Researcher: The target is bacterial dephospho-CoA kinase: MPKIGLTGNFGMGKSTVLRLFRKLGAHTFDCDNIVRNLLKNPGIIQQLSRMLGEEILLRRRGKSMINKKRMAEIIFSHPAKRKAVEKIIHPAVVQQIEAAESELVRKNPCPLIVFEVPLLFEAGLENRFDTIITVFTTRERSSKRLLEKGFTPEEIKNRMRAQMPVYRKKELSDFVIDNSGDLRTTELQVRKIVAALSSC

The starting nanobody, numbered sequentially along its chain, is: EVQLVESGGGLVQAGGSLRLSCAASGFTIGSYAIYWYRQAPGKEREWVAAINIGGSTYYADSVKGRFTISRDNSKNTVYLQMNSLKPEDTAVYYCNVVDVSFVGPSVQYWGQGTQVTVSS

Predicted structure:
């Protein structure tokens, strides 16, 4: 089954495009959301706290939760701890994806499956996908959208600086979706890609 | 303590070369994507080059073919080799590290910058 990765910089409308893919029969995986849900699992929380210390925990209404920021800071500085965390998380993510893929194939022998990978190029994951799609819009449109969602101009600037420029991502991708027009224009582009990638 | 320290800047004639270094402490540089940015007076900071976790390198069109990013894990250092320098390359050059792992939110750090001045 070909692996399809969808990427795009902060605020460029990946969620809109993914909704359009789903409307057209594709299934989407959000790897960040899978990890977020795994970090709510009590067994995983216990394993991580034993390895990294109680300081990665927050207490809220008597329940322990992972302080994601604190955990990220600790593993950033400790390569062995980073690898230990990944050995817990990576197999659980893979198992969840494989189970979902098996169910989709049972219902539809040629399913279209799209992985949302916001930092695909930054993480060096380009060779793990057979097809890469980049969503982009103008800087003006992305900034306006993010301001309306409550991000400050400084937050927007800092997040954009932490990412490879979208023009480079466009050049490295097999398909590009221009989300600068209206929804109908974006949908037509998604329909063309779905037709091109459907093997049945 | 996580730090990035740029060095190797200076004054150079047009057509000359400089090698910038970005020395990392408090983390292992080879486990992350590393970026070079530059900022000329009165202008926005702009991306110059990147080396990702897998070792792939990428460049802005304005520097492609003239600049080379590389990484030496034994010295925990990233380099920017700048050849055929032009007056428009004059800027403060910054390195930046971004954690792009699956396991947490993005964490990033910036160096203090090093000045590059290219005279005509």
């Amino acid at each position: 089954m070909p692996k399809i990765g969808l990427t795009g910089n902060f605020g460029m409308g990946k969620s809109t495009v993914l909704r359009l893919f789903r409307k057209l029969g594709a299934h989407t995986f959000d790897c960040d959301n899978i990890v977020r849900n795994l970090l709510k699992n009590p067994g995983i929380i216990q394993q991580l706290s034993r390895m990294l210390g109680e300081e990665i925990l927050l207490r809220r209404r008597g329940k322990s939760m992972i302080n994601k920021k604190r955990m990220a800071e600790i593993i950033f500085s400790h390569p062995a701890k980073r690898k230990a965390v990944e050995k817990i998380i990576h197999p659980a993510v893979v198992q969840q994806i494989e189970a979902a893929e098996s169910e989709l194939v049972r219902k539809n022998p040629c399913p279209l499956i799209v992985f949302e990978v916001p930092l695909l190029f930054e993480a060096g994951l380009e060779n793990r996908f057979d097809t890469i799609i980049t969503v982009f819009t103008t800087r003006e449109r992305s900034s306006k959208r993010l301001l309306e969602k409550g991000f400050t101009p400084e937050e927007i600037k800092n997040r954009m600086r932490a990412q490879m420029p979208v023009y480079r991502k466009k050049e490295l991708s097999d398909f590009v979706i221009d989300n600068s027009g209206d929804l109908r224009t974006t949908e037509l582009q998604v329909r063309k890609i779905v037709a091109a990638l459907s093997s049945c | 303590e996580v730090q990035l320290v740029e060095s190797g800047g200076g004054l150079v004639q047009a057509g000359g070369s400089l090698r910038l270094s970005c020395a990392a402490s408090g983390f292992t540089i080879g486990s992350y994507a590393i970026y070079w940015y530059r900022q000329a007076p009165g202008k926005e900071r702009e991306w110059v080059a990147a080396i990702n976790i897998g070792g792939s390198t990428y460049y802005a069109d304005s520097v492609k073919g003239r600049f080379t990013i590389s990484r030496d894990n034994s010295k925990n250092t990233v380099y920017l080799q700048m050849n055929s320098l032009k007056p428009e390359d004059t800027a403060v050059y910054y390195c930046n590290v971004v954690d792009v792992s699956f396991v947490g939110p993005s964490v990033q750090y910036w160096g203090q910058g090093t000045q590059v001045t290219v005279s005509s």

Modeller: All structures and binding effects here are computed, and would need experiments to confirm them.

Researcher: In CDR3, the binder's Val103 rests against target Ile75 and Val85. Where does V103Y stand relative to the starting design?

Modeller: About level in predicted binding, so the start remains the running best. The tyrosine only grazes target Val35, Leu39, Met71 and Ile75, so its extra bulk apparently adds little.

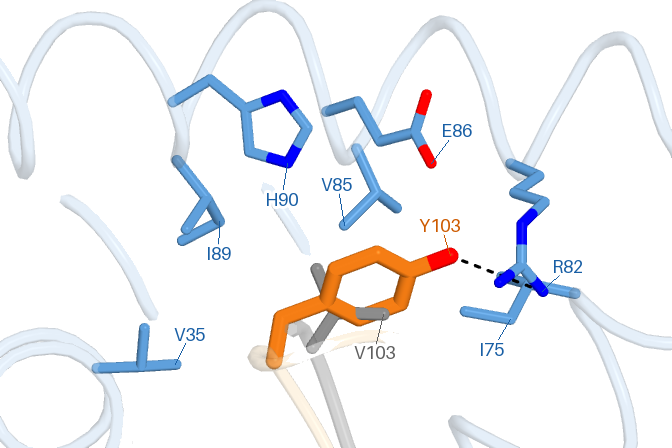
V103Y near target Val35, Ile75 and Val85, with the old side chain gray, the new one orange and target residues blue. Each close-up shows one of several predicted models, with close polar atoms joined by dashes; a bond that most other predictions lack is treated as absent in the text.

Researcher: The binder's Tyr58, in CDR2, hydrogen-bonds to target Glu126 and lies against Met164 and Leu172. True or false: Y58L weakens binding.

Modeller: True, it is predicted to be far weaker. No reliable pose emerges, but leucine lacks both the ring and the hydroxyl, which probably matters.

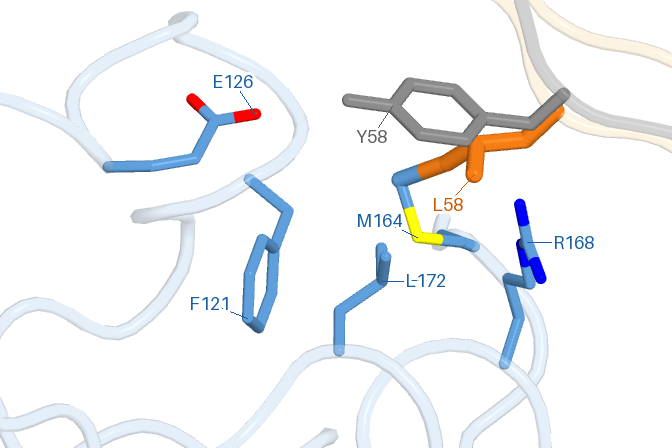
Y58L with target Glu126, Met164 and Leu172.

Researcher: Val98 in CDR3 touches target Ala162. Does V98Q favour binding or disfavour it?

Modeller: The prediction disfavours it. The mutant cannot be placed with confidence; perhaps a longer, polar side chain fits poorly against this small nonpolar patch.

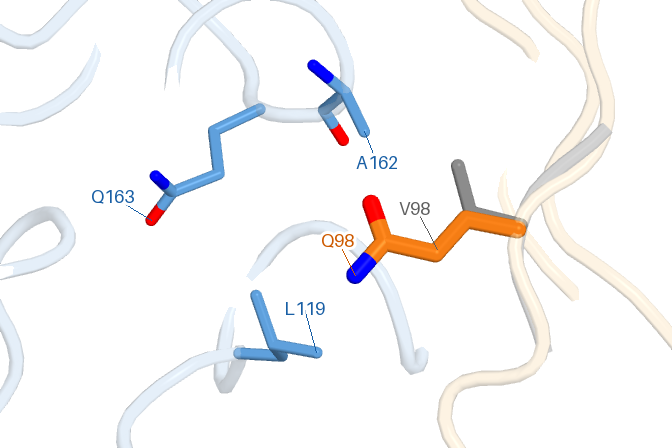
V98Q with target Leu119, Ala162 and Gln163.

Researcher: Ile53 in CDR2 sits against target Ala123. Where does I53W stand relative to the running best?

Modeller: Far behind in predicted binding, with no dependable pose. The indole may simply be too large for the space.

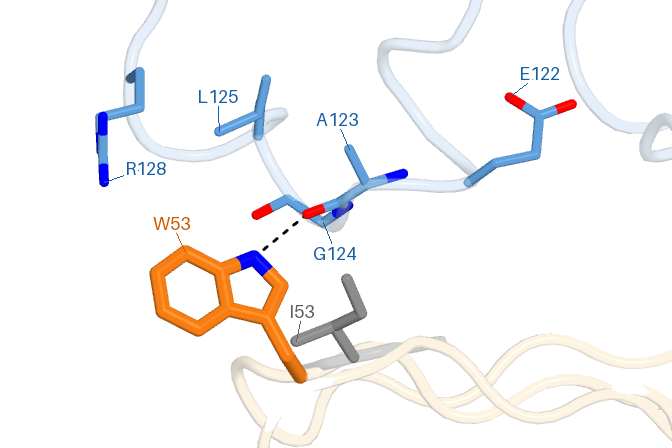
I53W with target Glu122, Ala123 and Gly124.

Researcher: Ser56 in CDR2 hydrogen-bonds to target Glu126. True or false: S56F makes a weaker binder.

Modeller: True, modelled binding weakens. The pose is uncertain, but phenylalanine cannot keep that hydrogen bond and would probably put a greasy ring beside the carboxylate.

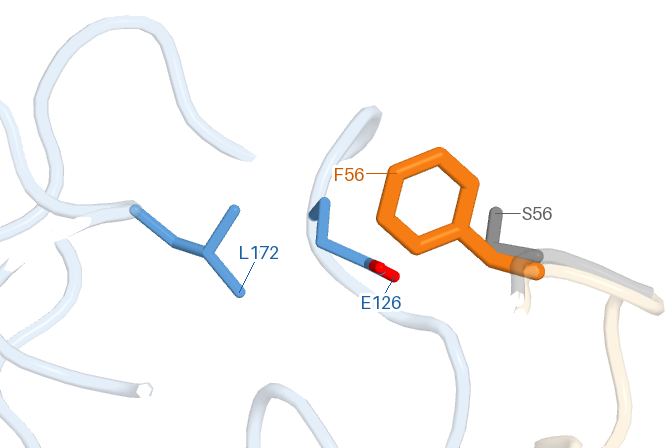
S56F with target Glu126 and Leu172.

Researcher: Tyr59 in CDR2 hydrogen-bonds through its backbone to target Arg168. Does Y59E favour binding or disfavour it?

Modeller: It favours predicted binding and joins the running best. The glutamate only brushes Arg168, while binder Val107 gains contact with target Phe76. A negative charge near the arginine may help, though no salt bridge from it appears.

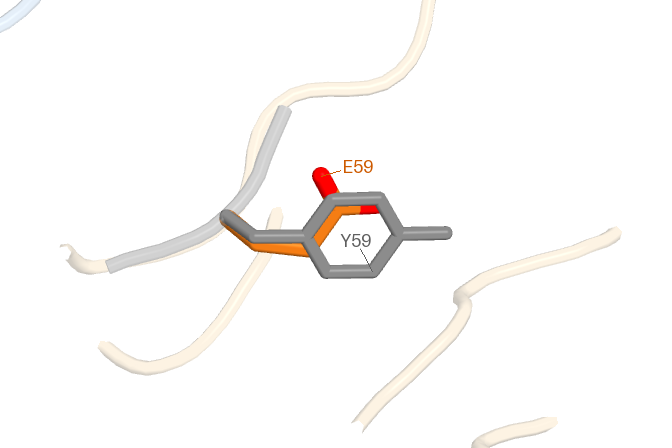
Y59E, with no target residue close enough to be drawn.

Researcher: Gly54 in CDR2 just reaches target Gly124. Where does G54F stand against the running best?

Modeller: Far behind, by the prediction, and without a trustworthy pose. The loop may need glycine's backbone freedom, or lack room for a ring.

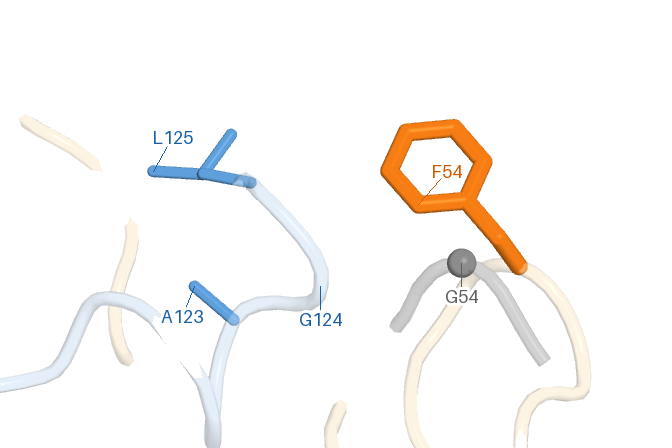
G54F with target Ala123, Gly124 and Leu125.

Researcher: In the running best, binder Val103 now leans on target Met71. True or false: V103G weakens binding.

Modeller: False, predicted binding strengthens, and the replacement is kept. Glycine skims target Asp32, Val35 and Arg36. Binder Phe102 trades target His90 for Ile75, and binder Pro105 leaves target Lys68 and Lys69. Since tyrosine here made little difference, the benefit may come from flexibility that lets CDR3 resettle.

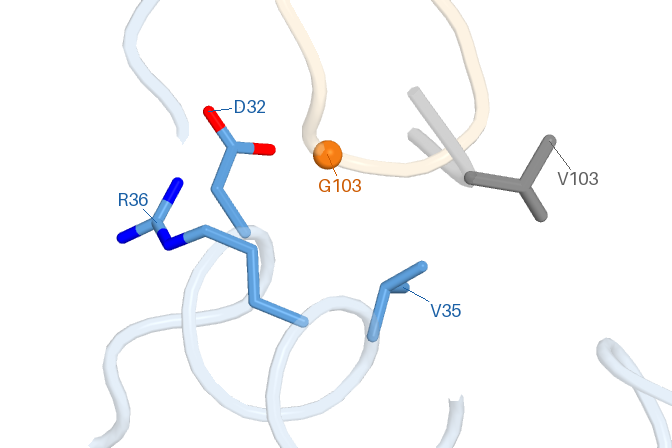
V103G with target Asp32, Val35 and Arg36, the old binder laid onto the new pose.

Researcher: Ser106 in CDR3 has only glancing contact with target Ala162. Does S106N favour binding or disfavour it?

Modeller: The prediction favours it, so it is carried forward. Asparagine settles against target Ala72, and its greater length plausibly lets it reach that helix.

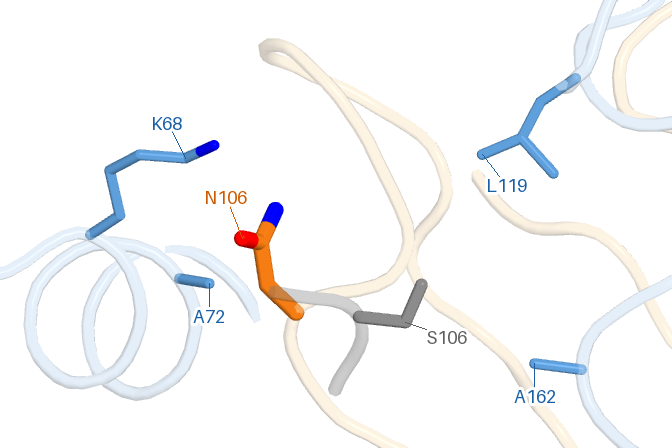
S106N with target Lys68, Ala72 and Ala162.

Researcher: Binder Tyr58 still bonds to target Glu126, and now lies against Met164, Arg168 and Leu172. Where does Y58S stand relative to the running best?

Modeller: Far behind in computed binding. Serine touches and hydrogen-bonds to Arg168 but loses the other partners. Taken with leucine, this suggests the site needs both tyrosine's broad ring and its far-reaching hydroxyl.

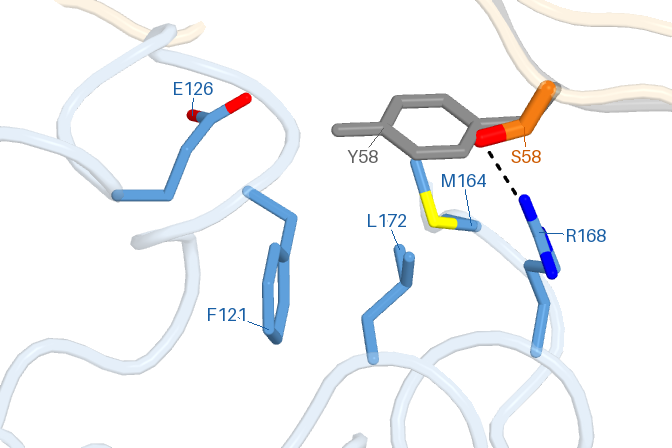
Y58S with target Glu126, Met164, Arg168 and Leu172.

Researcher: Tyr32 in CDR1 nestles against target Phe76 and Arg82, hydrogen-bonding to the arginine and to the Phe76 backbone. True or false: Y32D weakens binding.

Modeller: True, it is expected to be much weaker. Aspartate still touches Phe76 and forms a salt bridge with Arg82, but the backbone bond goes. Binder Val107 also loses Phe76, and binder Tyr35 shifts from target Ala162 to Met164. A charge pair apparently cannot replace the ring's fit.

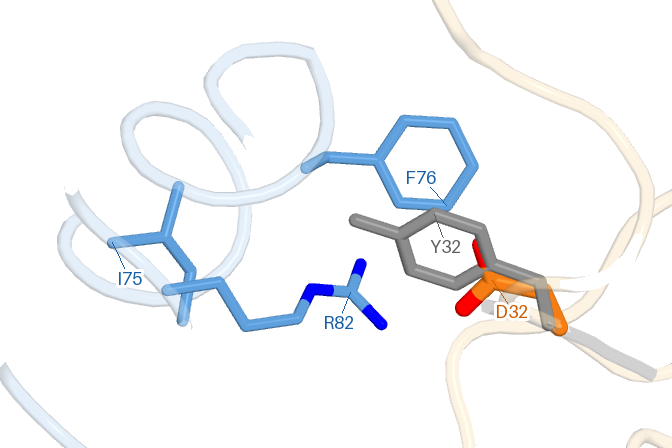
Y32D with target Ile75, Phe76 and Arg82.

Researcher: Binder Gly54 remains in faint contact with target Gly124. Does G54K favour binding or disfavour it?

Modeller: It disfavours binding in the model. Lysine presses against Gly124 but brings its charge near target Arg128. Repulsion may contribute, though uncharged phenylalanine also lost ground, which points to a need for glycine's smallness or flexibility.

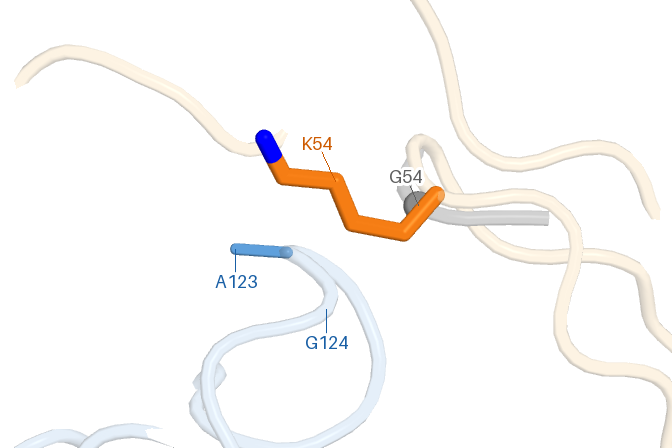
G54K with target Ala123 and Gly124.

Researcher: Val107 in CDR3 contacts target Ala72, Glu73 and Phe76. Where does V107I stand against the running best?

Modeller: Far behind in predicted binding, although isoleucine keeps the same partners. Binder Phe102 loses its backbone hydrogen bond to target Lys68 and binder Asn106 leaves Ala72, while binder Ile53 gains a backbone bond with target Glu122. The extra carbon may nudge CDR3 out of place.

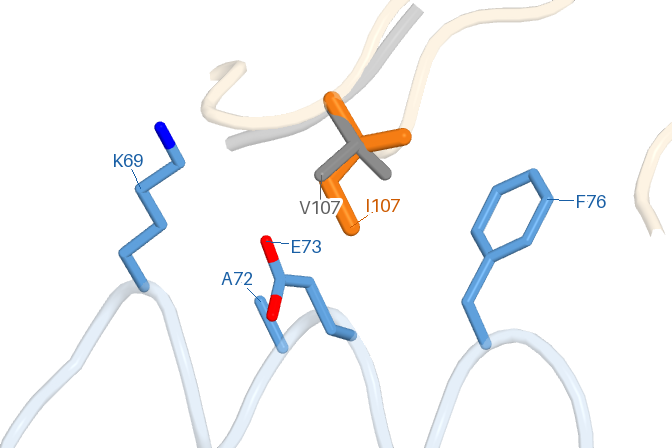
V107I with target Ala72, Glu73 and Phe76.

Researcher: Val100 in CDR3 fits against target Leu119, Glu122 and Ala123. True or false: V100A makes a weaker binder.

Modeller: True, far weaker as modelled. Alanine retains only Leu119, suggesting that valine's branches fill space a lone methyl group leaves empty.

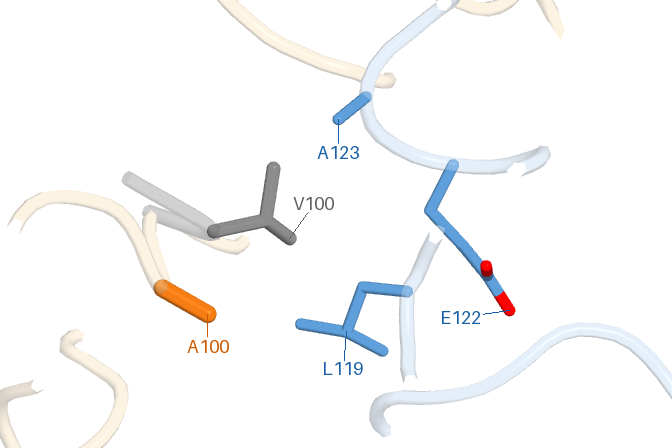
V100A with target Leu119, Glu122 and Ala123.

Researcher: Phe27 in CDR1 lies against target Phe76. Does F27Y favour binding or disfavour it?

Modeller: It favours computed binding, and this mutant becomes the running best. Tyrosine keeps the Phe76 contact. Binder Tyr35 gains target Met164, and binder Ile53 forms a backbone bond with target Glu122. Meanwhile Phe76 loses its contacts with binder Asp99 and Val107 and its hydrogen bond from binder Tyr32. The new hydroxyl shows no target partner, so the contacts do not clearly explain the gain.

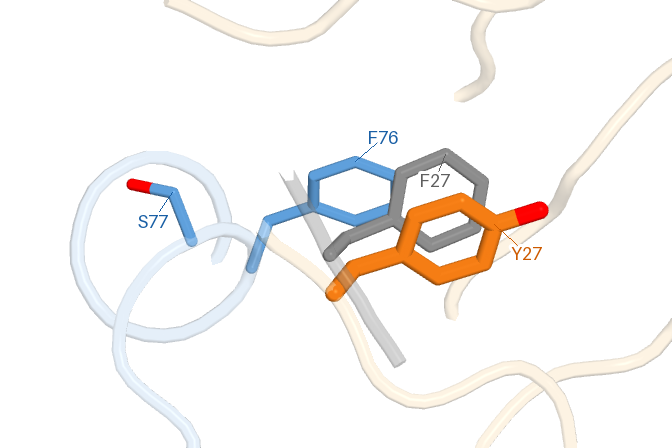
F27Y with target Phe76 and Ser77.

Researcher: Binder Val98 still sits on target Ala162. Where does V98F stand relative to the running best?

Modeller: Far behind, the prediction says. The ring keeps Ala162 and adds target Leu119, binder Thr28 reaches target Pro79, and binder Tyr32 regains its bond to target Phe76. However, binder Tyr32 and Phe102 lose their hydrogen bonds to target Arg82 and Lys68 respectively, and binder Tyr35 leaves Ala162. As with glutamine, a larger side chain seems to disturb its surroundings.

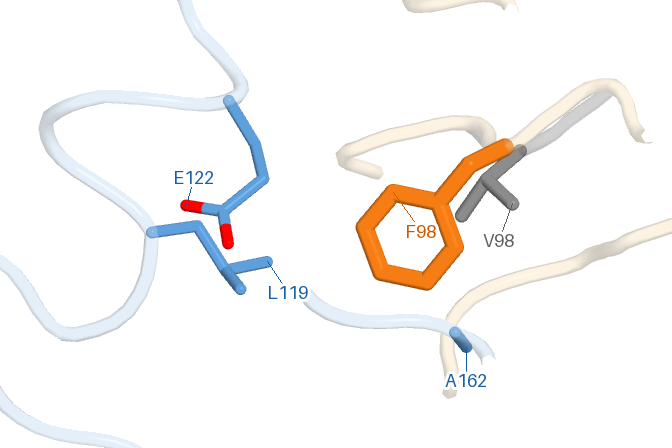
V98F with target Leu119, Glu122 and Ala162.

Researcher: Phe102 in CDR3 lies among target Met71, Ile75, Val85, Glu86 and Ile89, its backbone bonded to Lys68. True or false: F102R weakens binding.

Modeller: True, predicted binding falls sharply, and no convincing pose remains. Arginine would probably bury a charge in a mostly hydrophobic pocket, a cost that Glu86 seems unable to offset.

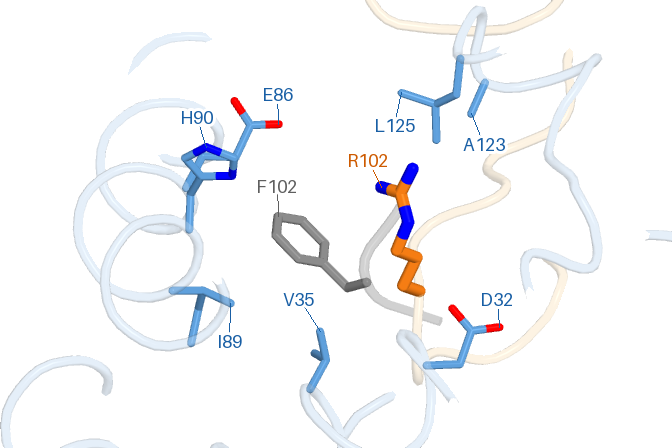
F102R with target Val35, Glu86, Ile89 and His90.

Researcher: Which design is best overall?

Modeller: The one carrying F27Y/Y59E/V103G/S106N, which has a confidently modelled interface and is predicted to bind far better than the start: EVQLVESGGGLVQAGGSLRLSCAASGYTIGSYAIYWYRQAPGKEREWVAAINIGGSTYEADSVKGRFTISRDNSKNTVYLQMNSLKPEDTAVYYCNVVDVSFGGPNVQYWGQGTQVTVSS

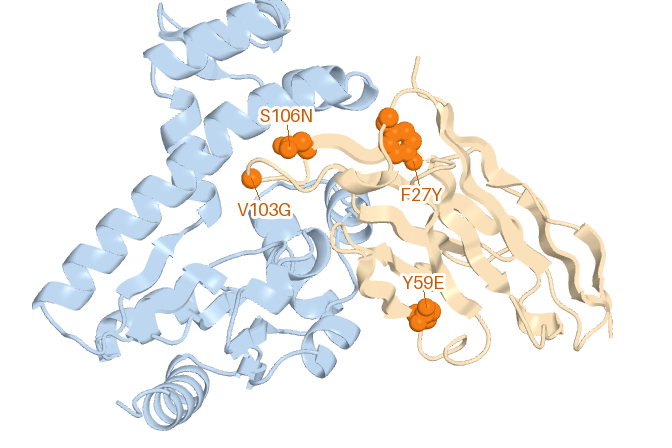
The whole final complex, with the target pale blue, the binder pale orange and the side chains changed by F27Y/Y59E/V103G/S106N as orange spheres.

Researcher: What does this target want from a binder?

Modeller: The predictions favour aromatic anchors. Binder Phe102 fills the hydrophobic pocket around target Ile75 and Val85. Binder Tyr32 spans target Phe76 and Arg82, with binder Tyr27 also against Phe76. Binder Tyr58 combines packing against target Met164 and Leu172 with a hydrogen bond to Glu126, which binder Ser56 also engages.

Between these anchors, they favour closely sized aliphatic side chains on the binder: valine at 98, 100 and 107, and isoleucine at 53. Glycine is preferred at 54 and 103, glutamate at 59 and asparagine at 106.

They argue against adding bulk at 53, 54, 56, 98 or 107, trimming 100, or giving up the rings at 32, 58 and 102. Even a new salt bridge or an extra contact can accompany weaker predicted binding, so each replacement is best judged by what happens across the whole interface.